Designing an antibody against a phage tail assembly protein

The target is a phage tail assembly protein from Gammaproteobacteria, possibly a single domain of it. The site is a largely helical surface bordered by loops, and the binder is an antibody Fv.

Target sequence: MTQENRLPGWLTLDADAALVRLSRPAQCNGVSVDTLTLRAPTVRDIRLAGKVAGDDAEERELQLFASLAQVSRQDLEGLKLSDYQRLQGAYFRLVQDDTDDTFAYASTGEAPGH

Starting design: VH: QVQLQESGPGLVKPSETLSLTCTVSGFDLEGSALHWVRQAPGKGLEWLGVILQGFITYYNTPFTSRLTISVDTSKNQFSLKLSSVTAADTAVYYCARSGGKTFDHWGQGTLVTVSS VL: EIVLTQSPDFQSVTPKEKVTITCRASQSATDELHWYQQKPDQSPKLLIKHVSELLSGIPSRFSGSGSGTDFTLTINSLEAEDAATYYCQQIYDTNVTFGQGTKLEIK

This is the structural model for those sequences.
């Protein structure tokens, strides 16, 4: 299996979810947590966040992340800024996995045919 | 088939806002990551920023105070605004789609000159 | 931030020669290193993804290799149409970085 990324120590990632270790405990759903998990978004997740937030890009992100992590937007607003930025980095990686059907399979010296 | 096409004014005055539009077809804006990249004459490629799935934006650090990337799904367009331009912002501007983590489709580019 | 440095900046080449272009990262990079070709007055075109995966329709004379901080693009028997500028690219975290480019011209 090709290693695609060298991940930060605070991140565990696969195709379905990103596990984010926080730099300090946070209150989420009334419980102190050391980690948050973002599940991979569906088209439905994206549309629902857009319906709630409208044209407010910052609010859209908060609504989406709250849904993906199963916490409230207030819980996310209570995070240390650097911990929120960990969620942003996790999301960036989570949504950009290779799914492109135009890519060729290759090893050294080989090319797909025309 | 996927197509991207940049449009906007070719000449912008210093201190004003550079505004470009990328018109897209052949894919859903909501499910794609869309980038702006520029290239000053005779120079290399410089990534400006992305609007990701969910319309989440990230900008290259030098541009965070001046750059806005946005989308209008009803027109199949996404846009770049770069405020307070100088001659250093003269470049060919490309829009591009990323598939996975690679830029698999690019527009043809549009030259923007910043001059009095 | 990862800085990508390519070598050489420029090379004048004869057809049928083997050409090697290197890309060095300022810190250890992953296999998320990609190569683009840009011909004069054209937009960039993806050639190789993930260090060594050649895209469909790209001639087999192109290949890529490397790991860690050192990556290489090779053209095994240069053709006149390969005269272009070549860029490596790294995507890591929320940032995208390009190398400064390597320009190949035909002698």
């Amino acid at each position: 299996m090709t290693q695609e990324n060298r991940l930060p120590g605070w991140l565990t990632l696969d195709a379905d979810a990103a596990l984010v270790r926080l730099s300090r405990p946070a209150q989420c759903n009334g419980v102190s947590v050391d980690t948050l998990t973002l599940r991979a978004p569906t088209v439905r997740d994206i549309r629902l966040a857009g319906k709630v937030a409208g044209d407010d890009a910052e609010e859209r992100e908060l609504q989406l992340f709250a849904s993906l992590a199963q916490v409230s937007r207030q819980d996310l607003e209570g995070l240390k800024l650097s911990d929120y930025q960990r969620l942003q980095g996790a999301y960036f990686r989570l949504v950009q996995d290779d799914t492109d059907d135009t890519f060729a399979y290759a090893s050294t010296g080989e090319a797909p045919g025309h | 088939q996927v197509q991207l096409q940049e449009s906007g004014p070719g000449l912008v005055k210093p201190s004003e806002t550079l505004s470009l539009t990328c018109t897209v077809s052949g894919f859903d804006l909501e499910g794609s990551a869309l980038h702006w990249v520029r290239q000053a004459p005779g120079k290399g490629l410089e990534w400006l920023g992305v609007i990701l799935q969910g319309f989440i934006t990230y900008y290259n650090t030098p541009f965070t105070s001046r750059l806005t990337i946005s989308v209008d799904t009803s027109k199949n367009q996404f846009s770049l605004k770069l405020s307070s331009v100088t001659a250093a912002d003269t470049a060919v501007y490309y829009c591009a789609r990323s598939g996975g983590k690679t830029f698999d489709h690019w527009g043809q580019g549009t030259l923007v000159t910043v001059s009095s | 931030e990862i800085v990508l440095t390519q070598s050489p900046d420029f090379q004048s080449v004869t057809p049928k020669e083997k050409v090697t272009i290197t890309c060095r990262a300022s810190q250890s990079a992953t296999d998320e290193l990609h190569w683009y070709q840009q011909k004069p007055d054209q937009s960039p075109k993806l050639l190789i993804k993930h260090v060594s995966e050649l895209l469909s329709g790209i001639p087999s004379r192109f290949s890529g290799s490397g790991s860690g901080t050192d990556f290489t693009l090779t053209i095994n028997s240069l053709e006149a149409e390969d005269a272009a500028t070549y860029y490596c690219q790294q995507i890591y975290d929320t940032n995208v970085t390009f190398g400064q480019g390597t320009k190949l011209e035909i002698k």

Every structure here, and every verdict on binding, is computed rather than measured. Numbering is sequential along each chain. Antibody residues are marked heavy-chain or light-chain, and all others belong to the target.

At the start, heavy-chain L52 in CDR-H2 lies against Y91, F92, V95 and Q96, while light-chain I91 and T94 also meet F92. Salt bridges join heavy-chain E30 to R47 and light-chain D93 to R93.

What happens with two new lysines, heavy-chain I56K and light-chain E32K?

Result: Predicted affinity falls. The isoleucine rests against E61 and Y91, and the glutamate grazes N5. With the lysines, the antibody cannot be placed reliably. Losing a nonpolar partner for Y91 may matter, but neither change is tested alone.

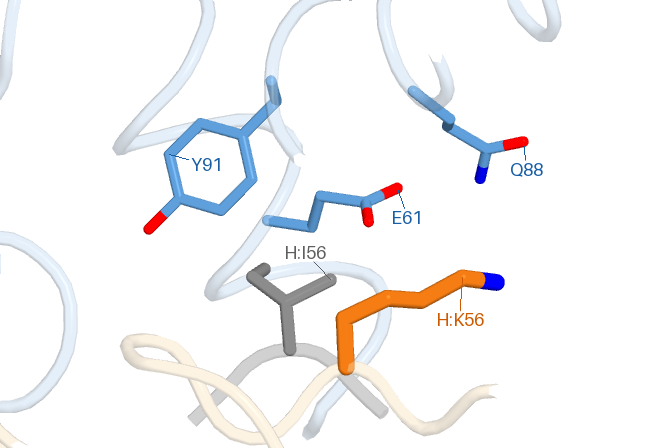
Heavy-chain I56K, with the old side chain gray, the new one orange, and target E61, Q88 and Y91 blue. Dashes in these pictures mark polar contacts in a single prediction; a bond that most other predictions lack is treated as absent in the text.

How about heavy-chain Q53Y, in CDR-H2?

Result: This is a poorer predicted binder. The glutamine lies against V95 and hydrogen-bonds to its backbone, while its own backbone bonds to Y91. Tyrosine gives no dependable pose, perhaps because its ring is awkward to fit here.

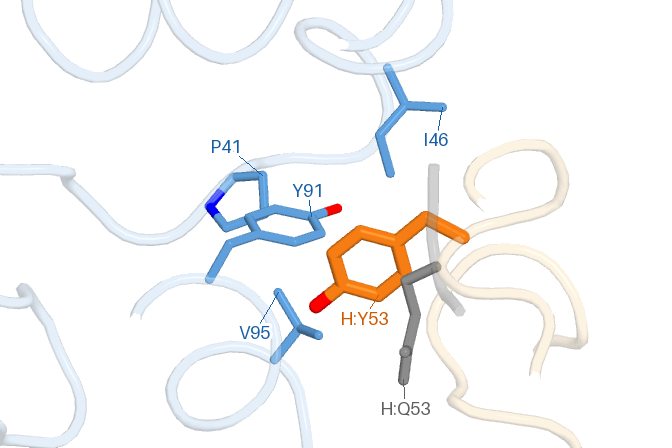
Heavy-chain Q53Y with target P41, I46, Y91 and V95.

What does heavy-chain F55Q do in the same loop?

Result: It is predicted to be harmful. Phenylalanine leans on R60, and with glutamine the placement becomes uncertain. An aromatic face may suit arginine better than a flexible amide does.

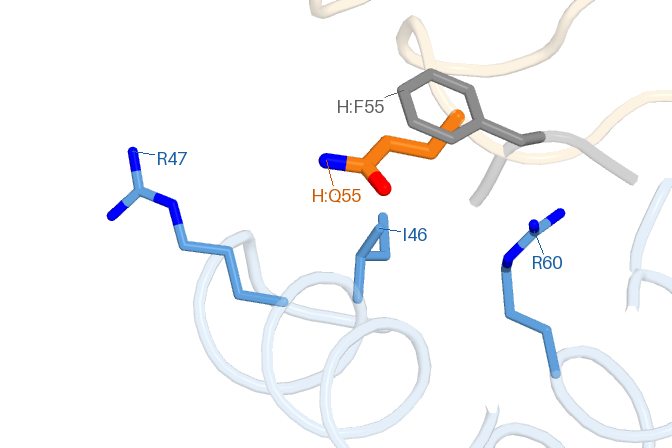
Heavy-chain F55Q with target I46, R47 and R60.

What if heavy-chain G99Y comes with light-chain L55V and T94Y?

Result: Predicted affinity drops. Of the original residues, only the threonine holds a steady contact, with F92. The variant has no trustworthy pose, so crowding by either tyrosine is only a possibility.

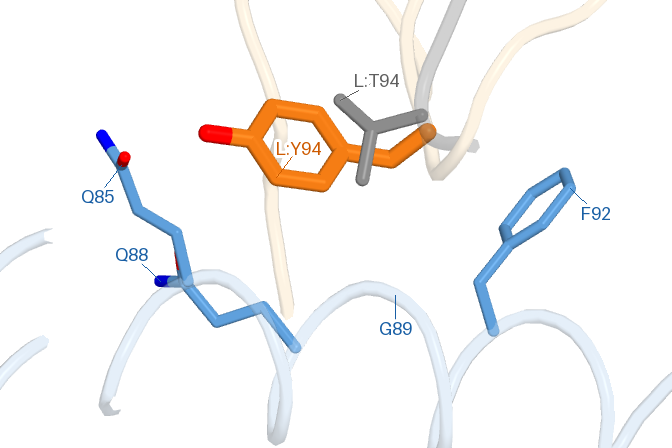
Light-chain T94Y with target Q85, Q88, G89 and F92.

And heavy-chain G99H with light-chain Y92Q, one in each third CDR?

Result: The pair is predicted to be harmful. The glycine has no regular partner, and the tyrosine only brushes R6, L7, P8 and R93. The new complex is too uncertain to read, leaving the loss unexplained.

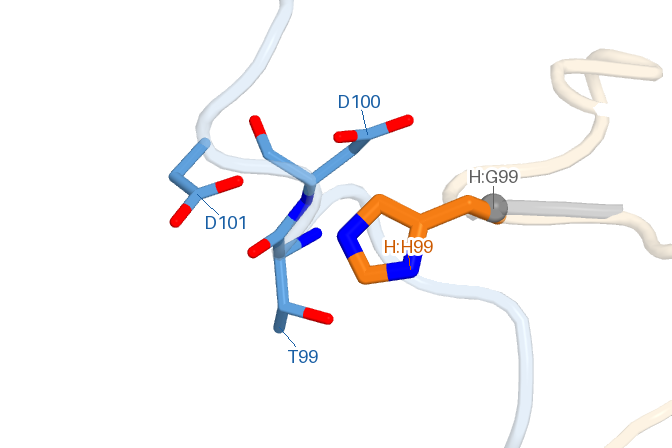
Heavy-chain G99H laid onto the earlier pose, with target T99, D100 and D101.

How do heavy-chain I56Y and light-chain L55V fare together?

Result: They make a poorer predicted binder. The isoleucine meets E61 and Y91, the leucine has no steady contact, and no clear pose emerges after the changes. The tyrosine may be too bulky for the isoleucine's place.

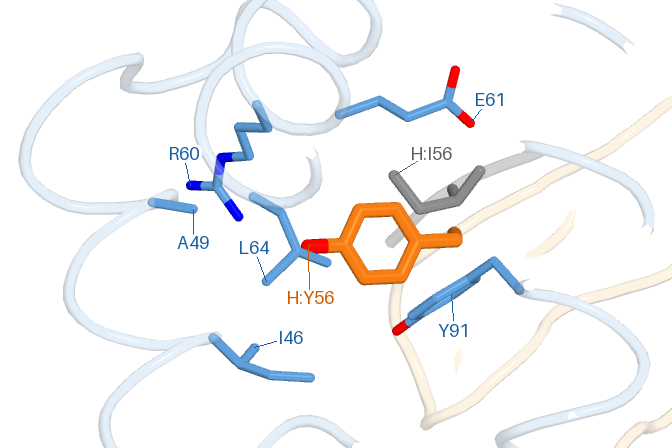
Heavy-chain I56Y with target R60, E61, L64 and Y91.

What does one added methyl group do, in heavy-chain G99A?

Result: It is predicted to be harmless, with no gain, and is not kept. Alanine just reaches D100, where glycine has no partner. In the shifted pose light-chain T94 gains Q88, but other contacts go, including the hydrogen bond from heavy-chain Y58 to the Q88 backbone.

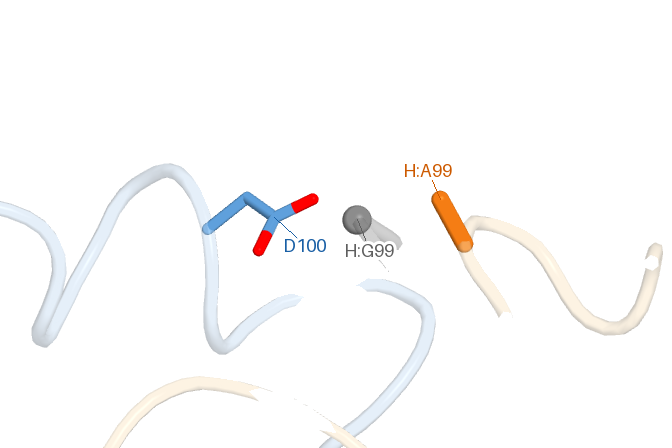
Heavy-chain G99A with target D100.

What follows from heavy-chain L52D?

Result: Predicted affinity falls. Leucine nestles among Y91, F92, V95 and Q96, whereas aspartate leaves the docking unresolved. The likely cost is burying a charge against a largely hydrophobic patch.

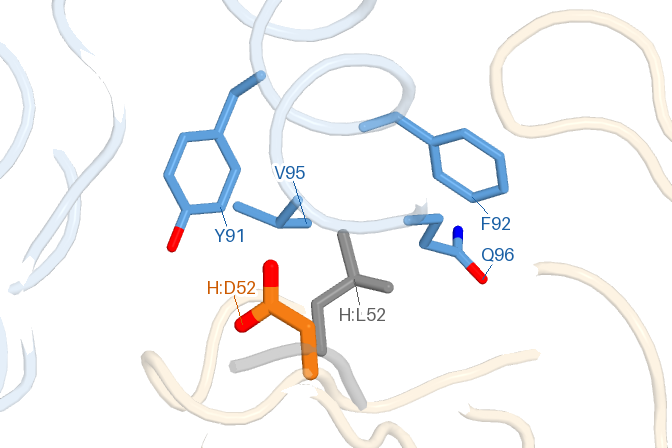
Heavy-chain L52D laid onto the earlier pose, with target Y91, F92, V95 and Q96.

What about light-chain S28G, L55I and Y92W, one in each CDR?

Result: Predicted affinity is about level, so the start remains the running best. The first two positions lack steady contacts before and after, and tryptophan gives up the tyrosine's faint ones with R6, L7, P8 and R93. These seem to contribute little here.

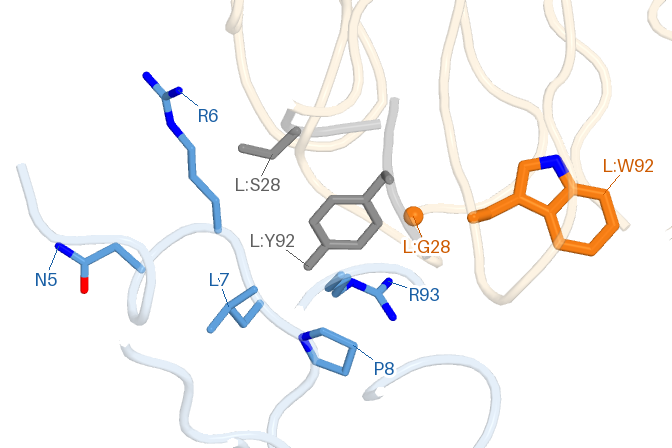
Light-chain Y92W and S28G with target N5, R6, L7, P8 and R93.

What comes of reversing a framework charge with light-chain K49E?

Result: The change is predicted to be harmless but is not carried forward. Although the pose moves, neither side chain steadily engages the target, which probably explains the indifference.

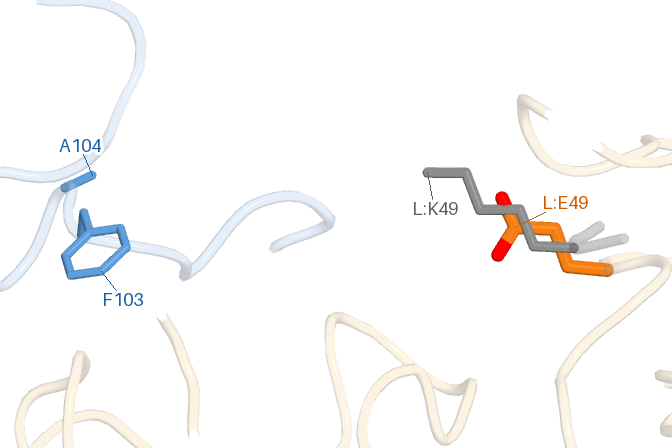
Light-chain K49E with target F103 and A104.

How does heavy-chain G100K do alongside light-chain T30L and E53T?

Result: Predicted affinity rises, and all three enter the running best. At light-chain 30, threonine meets E4, N5 and R6, whereas leucine meets N5 and L7, a plausible hydrophobic pairing with the latter. As the pose shifts, light-chain D31 gains a backbone-to-backbone hydrogen bond with N5, and heavy-chain F55 leaves R60. The new lysine only skims D97 and D100, and light-chain 53 has no steady partner either way. The contacts point to the leucine, but its share is not isolated.

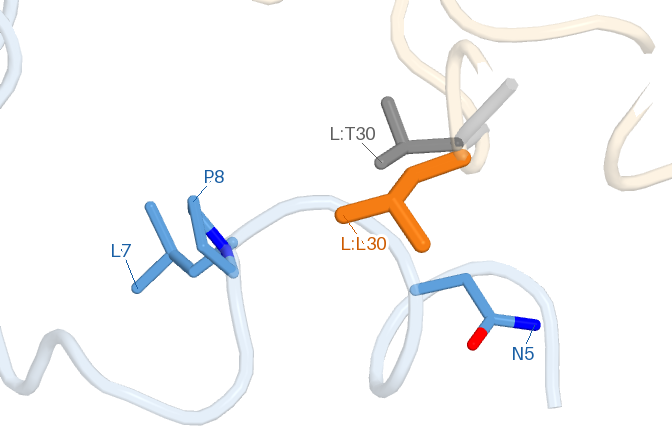
Light-chain T30L, the old binder laid onto the new pose, with target N5, L7 and P8.

What if CDR-H2 takes heavy-chain L52V, G54Y and I56M?

Result: This is a far poorer predicted binder. In the running best, the leucine covers Y91, F92 and V95, the glycine lightly touches I46, R60 and Y91, and the isoleucine meets E61, L64 and Y91. The variant cannot be positioned with confidence. Since the replacements are largely hydrophobic, shape probably matters too.

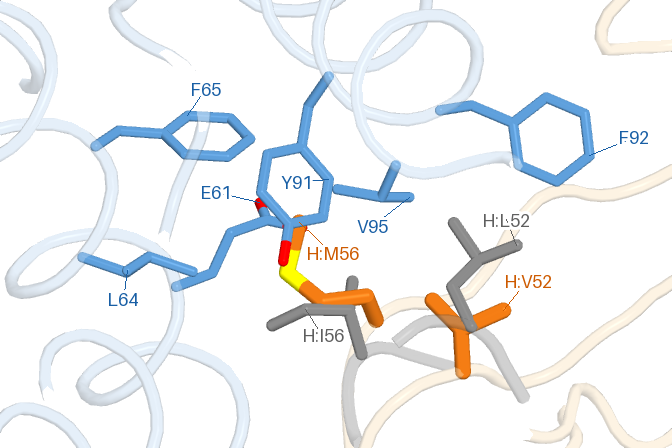
Heavy-chain I56M and L52V with target E61, L64, F65, Y91, F92 and V95.

And heavy-chain Q53P with light-chain L55V?

Result: Predicted affinity rises sharply, and both changes are kept. Proline loses the glutamine's hydrogen bond to V95 but still lies against that residue and retains the backbone bond to Y91. The pose adjusts, returning heavy-chain F55 to R60 and taking heavy-chain I56 off L64. Proline may stiffen the loop in a suitable shape. Light-chain 55 still has no steady contact, though a contribution from it cannot be excluded.

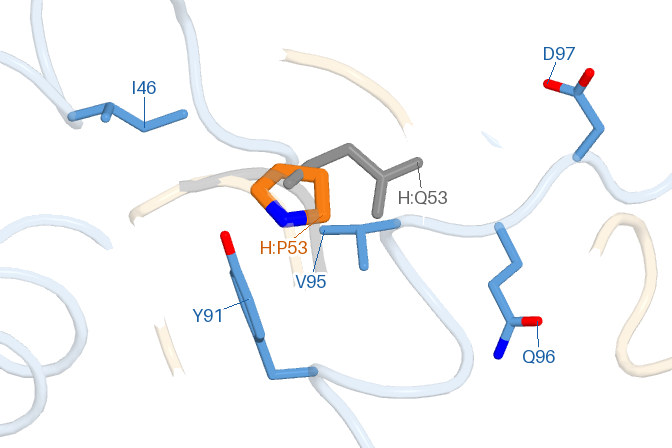
Heavy-chain Q53P with target I46, Y91, V95, Q96 and D97.

What does heavy-chain K101L do in CDR-H3?

Result: It is predicted to be helpful and joins the running best. Lysine lies against F92 and R93, putting two positive charges close together. Leucine keeps both contacts, reaches Q96 and hydrogen-bonds to it through its own backbone. Relief of repulsion and better nonpolar packing are the likely reasons.

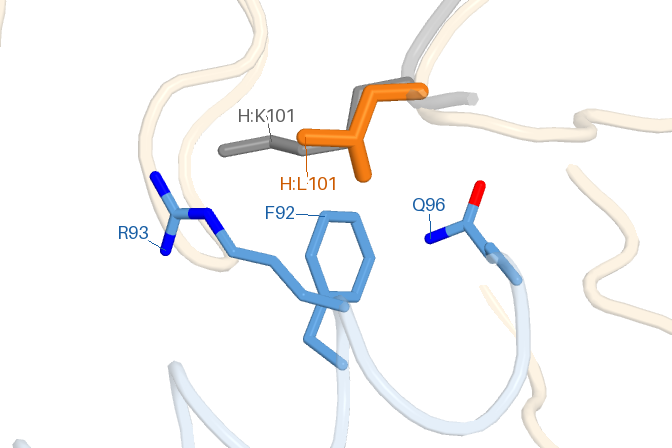
Heavy-chain K101L with target F92, R93 and Q96.

How about two aromatics, heavy-chain P53Y and light-chain D93W?

Result: Together they are predicted to be harmful. Tyrosine reaches P41 and I46 and bonds to the V95 backbone, but lacks the proline's backbone bond to Y91. Tryptophan settles against W10, Q85 and R86, where aspartate makes only glancing contacts. In the shifted pose, light-chain L30 loses R6 and L7, and heavy-chain K100 loses its hydrogen bond to T99. The new contacts apparently do not repay those displaced.

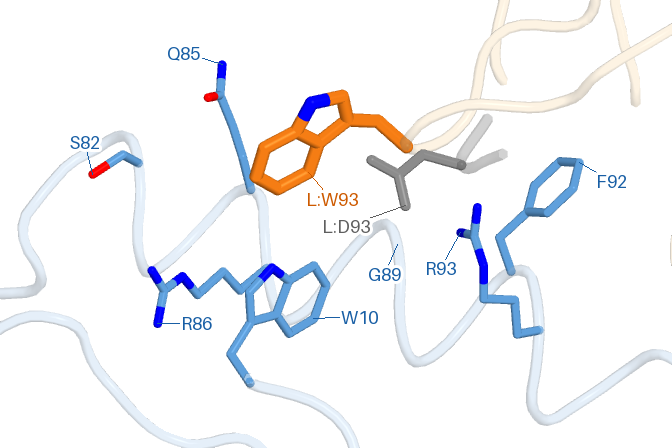
Light-chain D93W with target W10, Q85, R86 and R93.

What happens with light-chain D31K and T94P?

Result: Predicted affinity hardly moves, and the running best stands. Lysine trades the aspartate's contact and backbone bond with N5 for contact with R6, while proline meets F92 as threonine does. Light-chain Y92 gains P8, but light-chain L30 loses R6 and heavy-chain K100 its bond to T99, so the effects may cancel.

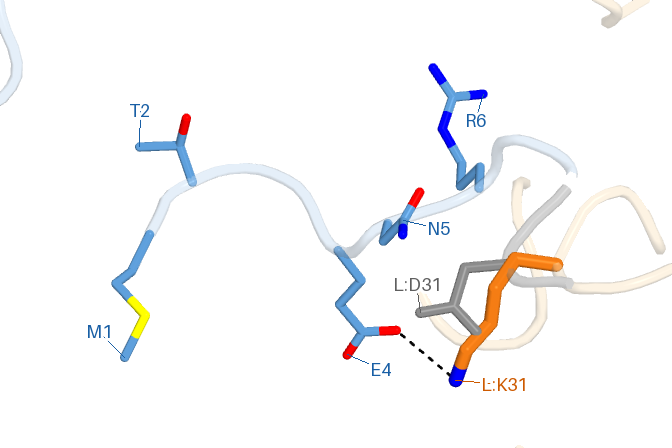
Light-chain D31K with target E4, N5 and R6.

The best design overall carries heavy-chain Q53P, G100K and K101L with light-chain T30L, E53T and L55V. It is a far better predicted binder than the start, and its interface is modelled with confidence.

Final design: VH: QVQLQESGPGLVKPSETLSLTCTVSGFDLEGSALHWVRQAPGKGLEWLGVILPGFITYYNTPFTSRLTISVDTSKNQFSLKLSSVTAADTAVYYCARSGKLTFDHWGQGTLVTVSS VL: EIVLTQSPDFQSVTPKEKVTITCRASQSALDELHWYQQKPDQSPKLLIKHVSTLVSGIPSRFSGSGSGTDFTLTINSLEAEDAATYYCQQIYDTNVTFGQGTKLEIK

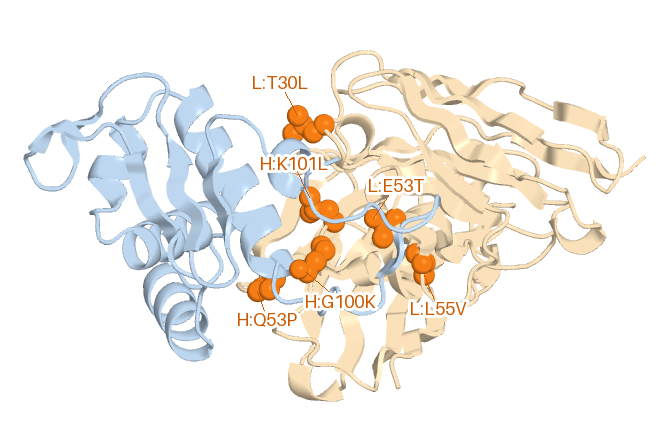
The whole final complex, with the target pale blue, the binder pale orange and the side chains that differ from the start as orange spheres.

So what does this target want? The predictions favor closely fitting nonpolar side chains on the helix bearing Y91, F92 and V95: heavy-chain V50, L52, P53, I56 and L101, with light-chain I91 and a compact residue at light-chain 94. Next to R93, they prefer leucine to lysine at heavy-chain 101, and at heavy-chain 55 they prefer phenylalanine to glutamine.

Around this core, the favored design supplies hydrogen bonds, from heavy-chain Y58 to E61, heavy-chain S98 to Q96, and heavy-chain K100 to the backbones of Q96 and T99. It also holds the target's N-terminal stretch: hydrophobic light-chain L30 lies along N5 to P8, light-chain D31 pairs backbones with N5, and light-chain E32 and H50 give R6 a salt bridge and a hydrogen bond.

The predictions argue against a negative charge at heavy-chain 52 and tyrosine at heavy-chain 53. Less firmly, because those changes come in combinations, they discourage replacing heavy-chain I56 or putting a large ring at heavy-chain 99.